# Fitting a nanobody to a Sphingomonas STAS/SEC14 protein

The surface covered by this nanobody is made mostly of helices and loops, with nonpolar side chains lying among basic ones. It belongs to a STAS/SEC14 domain-containing protein from Sphingomonas. All structures and binding outcomes here are computed predictions, and none is a measurement.

Target sequence: MYDVSFDHDAQLLAIRWHRIFTPDEVVAYTRDVMRQFLAAHFRPGYRLMIDMSACGPQAQETLAALAQHMGPFPKASRIAIVAISAVLRGQVRRVMTQSYMRLFDDAAAARGWVVE

Starting nanobody: QVQLQESGGGLVQPGGSLRLSCSASGSVSRIYIMGWYRQALGKQRELVANIIRDDITSYIDSVKGRFTISRDNAKNMVYLQMNSLKPEDTAVYFCNAYPGGFSDDADNYEYWGQGTQVTVSS

Here is the predicted structure of the unmutated complex.
């Protein structure tokens, strides 16, 4: 469903989504990512990359669940999202309007920017 | 905007127990993760245990089975029950809290208490 990696040298939390999530899967995902974040000894101010290049548009109920469950997550200093689908990119832009967030269509470019 | 106050430190013999408490006051509605760190003399501060709102916990390996973190959400209190204490547990213990949420503000990423000394000595 997804892969999670921590790069301590870059202070980067990298997540790759392999498919779209249901609302119930969002709950399990957020708990699992939080548990791994704590176990990895990451702190606020980390770098976050979410690669959604394998994903199409997300259901509105999934987006609402993401906002509810990931909204309280410890604050990243930069967030890069990789999305290819035009509809998904529109969905991401509407919910990720913060100045430290940036949308990409290329994973290498996203990684280069998020770790600067 | 959040104040953390530790208590419960002291001197104890090896094998003994202590319970640390941390109270949070101020703008506590945004606090999502609380925890304990420790710093031994001449060493870097290290994580001991964390707990989130829904009681997901994490411990470093050296304290698993001996220490228990718990939280009273109604009182904004976090506790560290320390059993089977060893001399290597000697350190200043700090309460820590992480705010959550998405914000444009470049505000505090975390809050710390002043620390409480734990000494394990025969």
């Amino acid at each position: 469903m997804y892969d999670v990696s921590f790069d301590h040298d870059a202070q980067l939390l990298a997540i790759r989504w392999h498919r779209i999530f249901t609302p119930d899967e969002v709950v399990a995902y957020t708990r699992d990512v939080m548990r791994q974040f704590l176990a990895a000894h990451f702190r606020p101010g980390y770098r976050l990359m979410i690669d959604m290049s394998a994903c199409g548009p997300q259901a509105q109920e999934t987006l609402a669940a993401l906002a509810q469950h990931m909204g309280p997550f410890p604050k990243a200093s930069r967030i890069a999202i990789v999305a290819i689908s035009a509809v998904l990119r529109g969905q991401v832009r509407r919910v990720m309007t913060q100045s430290y967030m940036r949308l990409f269509d290329d994973a290498a470019a996203a990684r280069g920017w998020v770790v600067e | 905007q959040v104040q953390l106050q530790e208590s419960g430190g002291g001197l104890v013999q090896p094998g003994g127990s202590l319970r640390l408490s941390c109270s949070a006051s101020g703008s506590v509605s945004r606090i999502y993760i609380m925890g304990w760190y420790r710093q031994a003399l001449g060493k870097q501060r290290e994580l001991v245990a964390n707990i989130i709102r829904d009681d997901i916990t994490s411990y470093i390996d050296s304290v698993k089975g001996r220490f228990t973190i718990s939280r009273d959400n109604a009182k904004n209190m976090v506790y560290l029950q320390m059993n089977s204490l060893k001399p290597e547990d000697t350190a200043v213990y700090f309460c820590n809290a992480y705010p959550g949420g998405f914000s444009d503000d470049a505000d505090n990423y975390e809050y710390w208490g002043q620390g409480t000394q734990v000494t394990v000595s025969s």

Residues are numbered sequentially along each chain, without an antibody numbering scheme. Each trial makes one replacement in the parent sequence, meaning the best nanobody so far, and only improvements are carried forward.

## CDR3 and the target's loops

What does asparagine in place of Asp107 do, where the CDR3 aspartate has no steady contact with the target? It is predicted to be neutral. Asparagine finds no steady partner either, so this charge probably matters little.

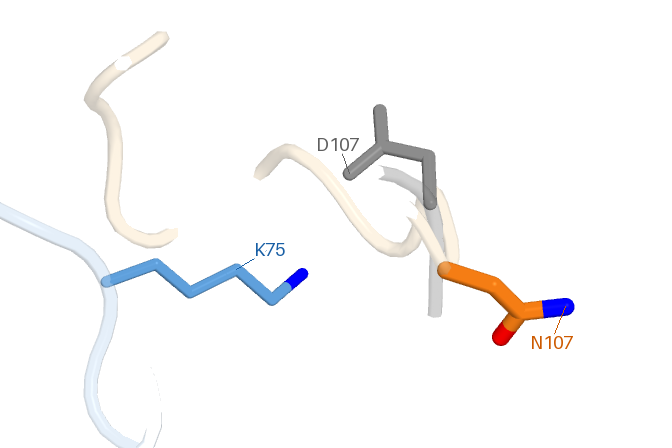
Asparagine (orange) in place of Asp107 (gray), with target Lys75 in blue. Each close-up shows one of several predicted models, with close polar atoms joined by dashes; the text follows the consensus of the predictions, so the two can differ.

Binder Glu110 forms a salt bridge with target Arg43, so what follows from tryptophan in its place? Predicted affinity is lower. The complex cannot be modelled reliably, but losing the charge pair is a plausible cause.

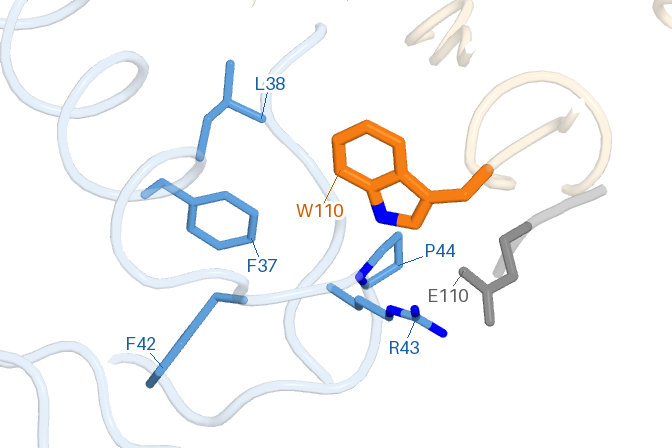
Tryptophan in place of Glu110, with target Phe37, Leu38, Phe42, Arg43 and Pro44.

How does aspartate fare in place of Tyr98, which rests against target Pro44? The replacement is predicted to be deleterious. No dependable structure emerges, though a charged group would probably pay a price for shedding water beside a nonpolar proline ring.

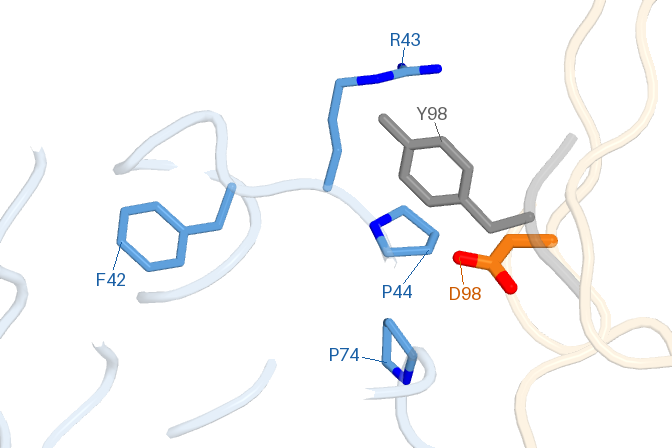
Aspartate in place of Tyr98, with target Phe42, Arg43, Pro44 and Pro74.

## CDR2 and the helix it faces

What about glutamate in place of Asp54, a CDR2 residue with no lasting target contact? Predicted affinity is about the same. The variant's placement is uncertain, so what the longer acid touches is unknown.

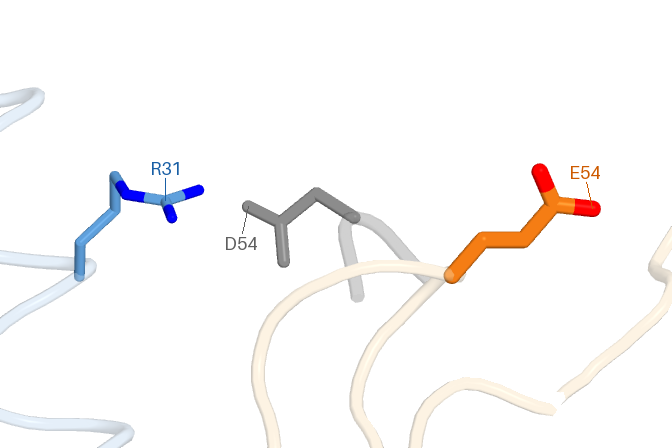
Glutamate in place of Asp54, overlaid on the parent's pose, with target Arg31.

Binder Ser58 lies against target Leu38, so what happens with phenylalanine in its place? This is predicted to be neutral. An aromatic ring could in principle cover more of the leucine, but no reliable model shows whether it does.

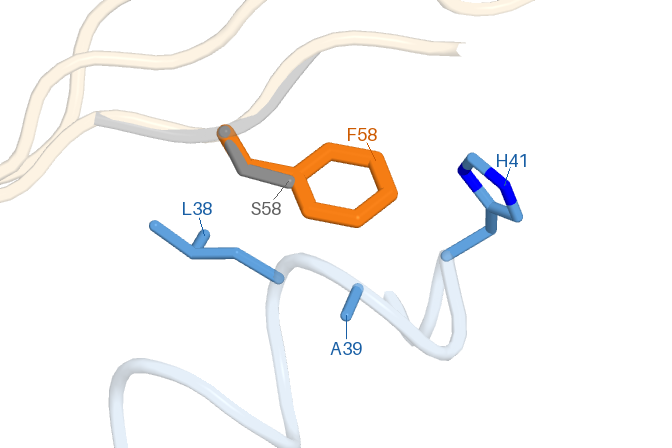
Phenylalanine in place of Ser58, overlaid on the parent's pose, with target Leu38, Ala39 and His41.

How does asparagine compare in place of Asp54, which still lacks a steady partner? Predicted affinity is essentially unchanged. The binding geometry is unresolved, but the two replacements here suggest that neither length nor charge is critical in this parent sequence.

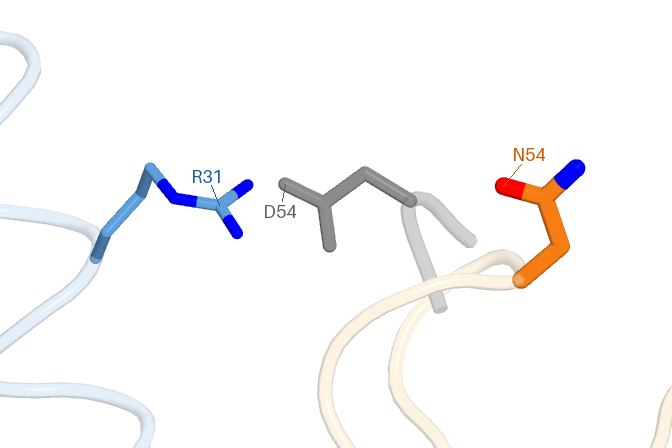
Asparagine in place of Asp54, overlaid on the parent's pose, with target Arg31.

## Around target Arg43, Met34 and Lys75

What comes of glycine in place of Glu110, the CDR3 partner of target Arg43? It is predicted to be deleterious. There is no trustworthy structure, but since tiny glycine and bulky tryptophan both fall short, the missing acid is a likelier cause than size.

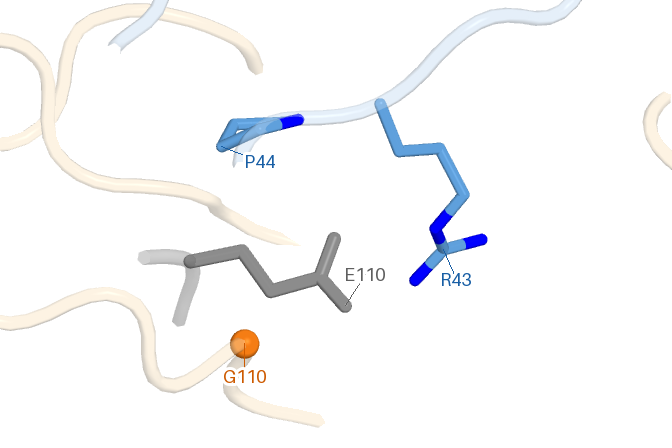
Glycine in place of Glu110, with target Arg43 and Pro44.

In CDR2, Ile52 packs against target Met34 and Leu38, so what does leucine do in its place? Predicted affinity is much higher, and Leu52 enters the parent sequence. The leucine itself only grazes those two residues. Elsewhere, binder Ser58 gains a hydrogen bond to target His41, binder Tyr98 meets target Arg43, and binder Phe102 trades target Met101 for Leu48. Moving the side chain's branch point may let the whole nanobody settle differently, since the local contacts alone do not explain the gain.

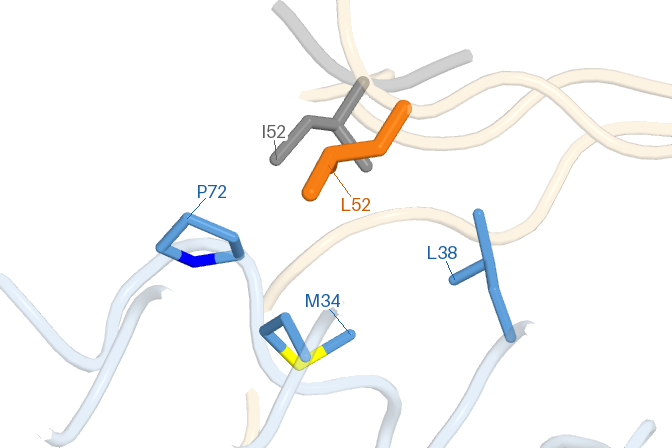
Leucine in place of Ile52, with target Met34, Leu38 and Pro72.

What is the effect of serine in place of Ala106, a CDR3 residue whose backbone hydrogen-bonds to target Lys75? The replacement is predicted to be neutral. That bond survives, as it needs no particular side chain. Binder Leu52 gains packing against target Met34, perhaps offsetting the loss of backbone hydrogen bonds from CDR3 to target Gly71, Phe73 and Tyr100.

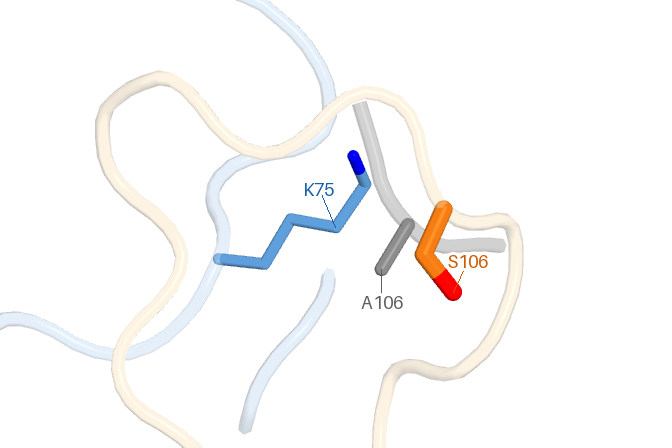
Serine in place of Ala106, with target Lys75.

And aspartate in place of Glu110, the acid paired with target Arg43? Here predicted affinity is lower. The salt bridge persists and binder Leu52 gains contact with target Met34, but the backbone of binder Ser103 loses its hydrogen bond to target Tyr100. Charge alone seems insufficient, and glutamate's extra reach may allow the pairing without disturbing the loop.

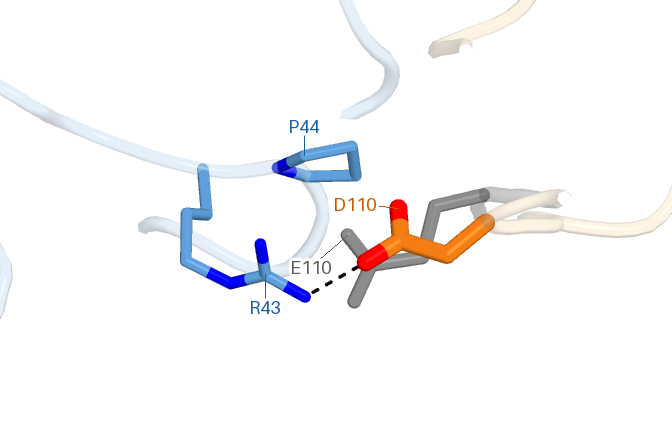
Aspartate in place of Glu110, with target Arg43 and Pro44.

## The target's prolines and nearby helices

Binder Tyr98 now touches target Arg43, Pro44 and Pro74, so how does valine fare in its place? It is predicted to be beneficial, and Val98 joins Leu52 in the parent sequence. Valine gives up the arginine and keeps both prolines, while binder Leu52 settles against target Met34 and binder Glu110 against target Pro44. A compact nonpolar group probably suits the prolines, as aspartate would not, and leaves room for its neighbours to close in.

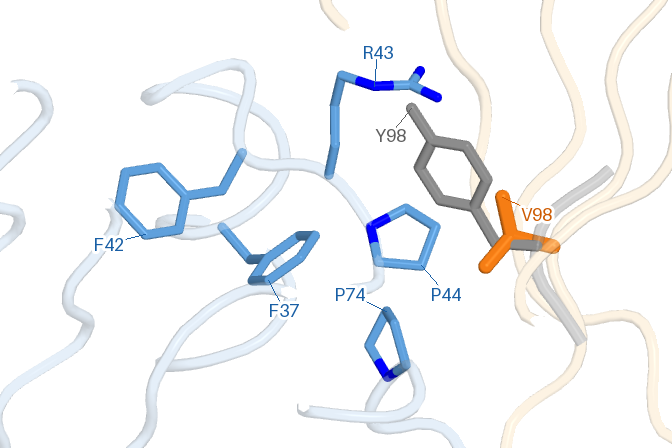
Valine in place of Tyr98, with target Phe37, Phe42, Arg43, Pro44 and Pro74.

What does valine do in place of Ile56, the CDR2 residue lying against target Arg35? Predicted affinity is lower. Valine makes no steady contact, binder Leu52 parts from target Met34, and binder Ser58 loses both its packing and its hydrogen bond with target Leu38. Isoleucine's extra carbon may help seat CDR2 along this helix.

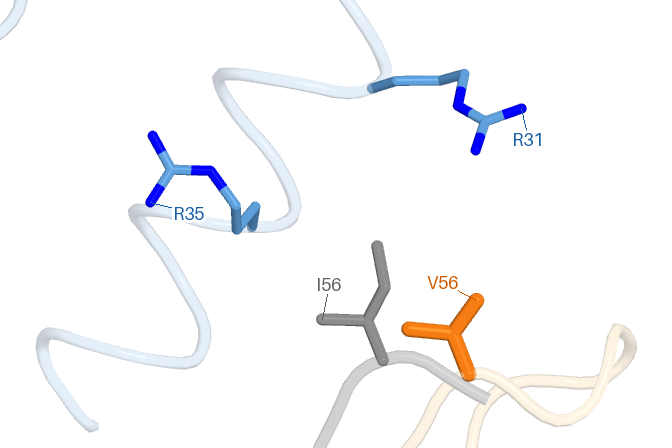
Valine in place of Ile56, with target Arg31 and Arg35.

In CDR3, Ser103 only brushes target Gln98 and Tyr100, so what follows from phenylalanine in its place? Predicted affinity is higher, and the parent sequence takes on Phe103. The ring lies against target Ala67, Met70 and Gly71, and binder Phe102 takes over a contact with that glycine from binder Tyr32. The gain probably comes from burying nonpolar surface that serine cannot reach.

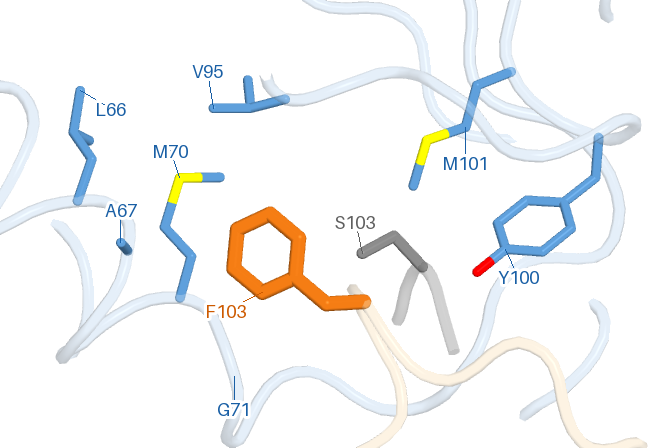
Phenylalanine in place of Ser103, with target residues including Ala67, Met70, Gly71 and Tyr100.

## CDR3 beside target Pro74 and Lys75

How about glutamate in place of Asp104, whose backbone hydrogen-bonds to target Lys75 and Tyr100? This is predicted to be neutral. Both bonds remain, presumably because the main chain supplies them whatever the length of the acid.

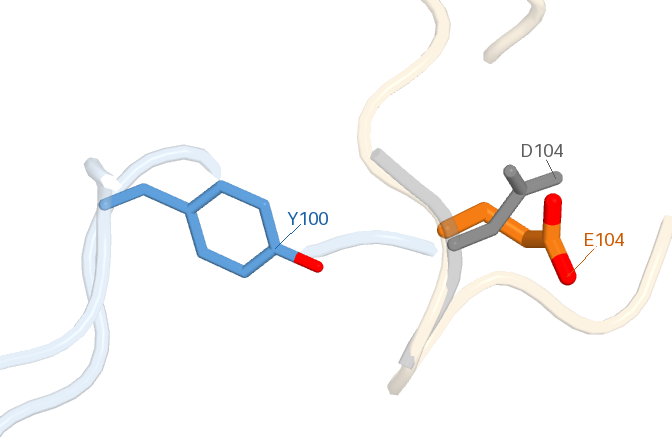
Glutamate in place of Asp104, with target Tyr100.

What happens with phenylalanine in place of Val98, which sits against target Pro44 and Pro74? Predicted affinity is much lower. The ring touches both prolines and target Arg43. Binder Phe102 gains a backbone hydrogen bond to target Gly71 but loses one to target Tyr100, binder Asp104 loses its bond to target Lys75, and binder Ile33 leaves target Phe37. Since valine also outdoes tyrosine here, aromatic bulk probably shifts the surrounding interface.

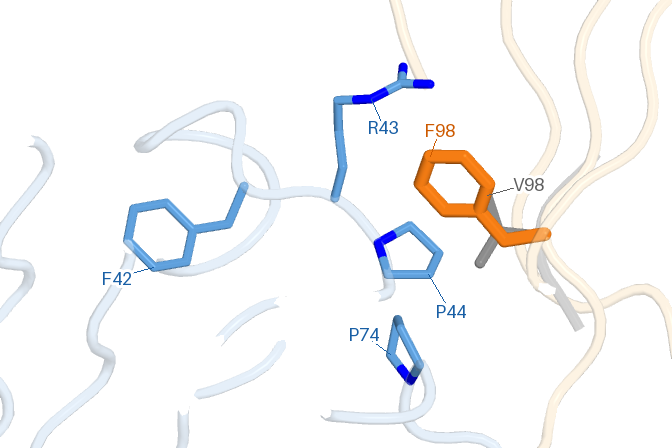
Phenylalanine in place of Val98, with target Phe42, Arg43, Pro44 and Pro74.

What does glutamine do in place of Asp107, which now skims target Lys75? Predicted affinity stays about level. Glutamine's contact with the lysine is just as faint, which, together with the asparagine trial, suggests a peripheral position.

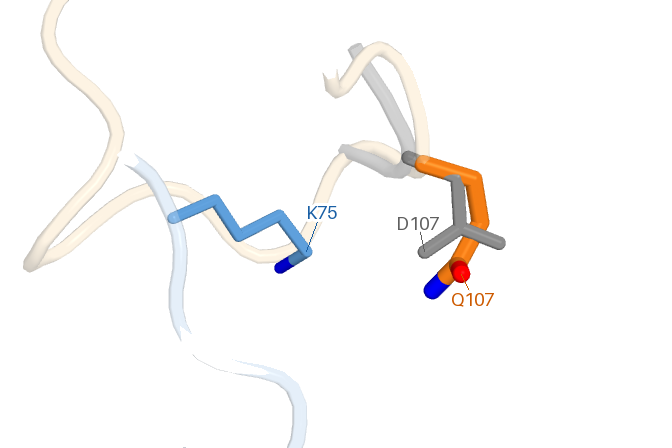
Glutamine in place of Asp107, with target Lys75.

## The interface as a whole

The best design carries leucine in place of Ile52, valine in place of Tyr98 and phenylalanine in place of Ser103. Its predicted affinity is much higher than the starting nanobody's, and its interface is modelled with confidence.

Final nanobody: QVQLQESGGGLVQPGGSLRLSCSASGSVSRIYIMGWYRQALGKQRELVANILRDDITSYIDSVKGRFTISRDNAKNMVYLQMNSLKPEDTAVYFCNAVPGGFFDDADNYEYWGQGTQVTVSS

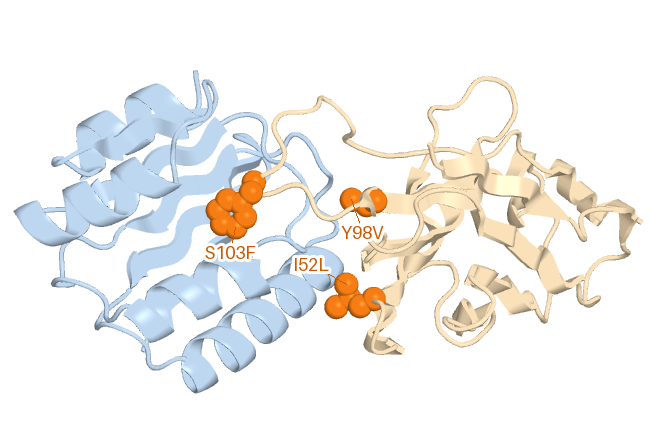
The final complex, with the target pale blue, the binder pale orange and the side chains that differ from the start as orange spheres.

The predictions favor nonpolar side chains sized to each site: leucine at binder position 52 against target Met34 and Leu38, isoleucine at 56 against target Arg35, compact valine at 98 against target Pro44 and Pro74, and phenylalanine at 103 over target Ala67 and Met70. They also favor glutamate at binder position 110 to pair with target Arg43.

Binder Ile33 and Phe102 add nonpolar packing in the model, though neither is varied, and the CDR3 backbone hydrogen-bonds to target Gly71, Phe73, Lys75 and Tyr100. Binder positions 54, 58, 104, 106 and 107 tolerate the replacements tried, although 54 and 58 are tested only before they acquire their final polar contacts. The changes that the predictions disfavor are an aromatic ring or an acid at 98, a shorter side chain at 56, and removing or shortening the acid at 110.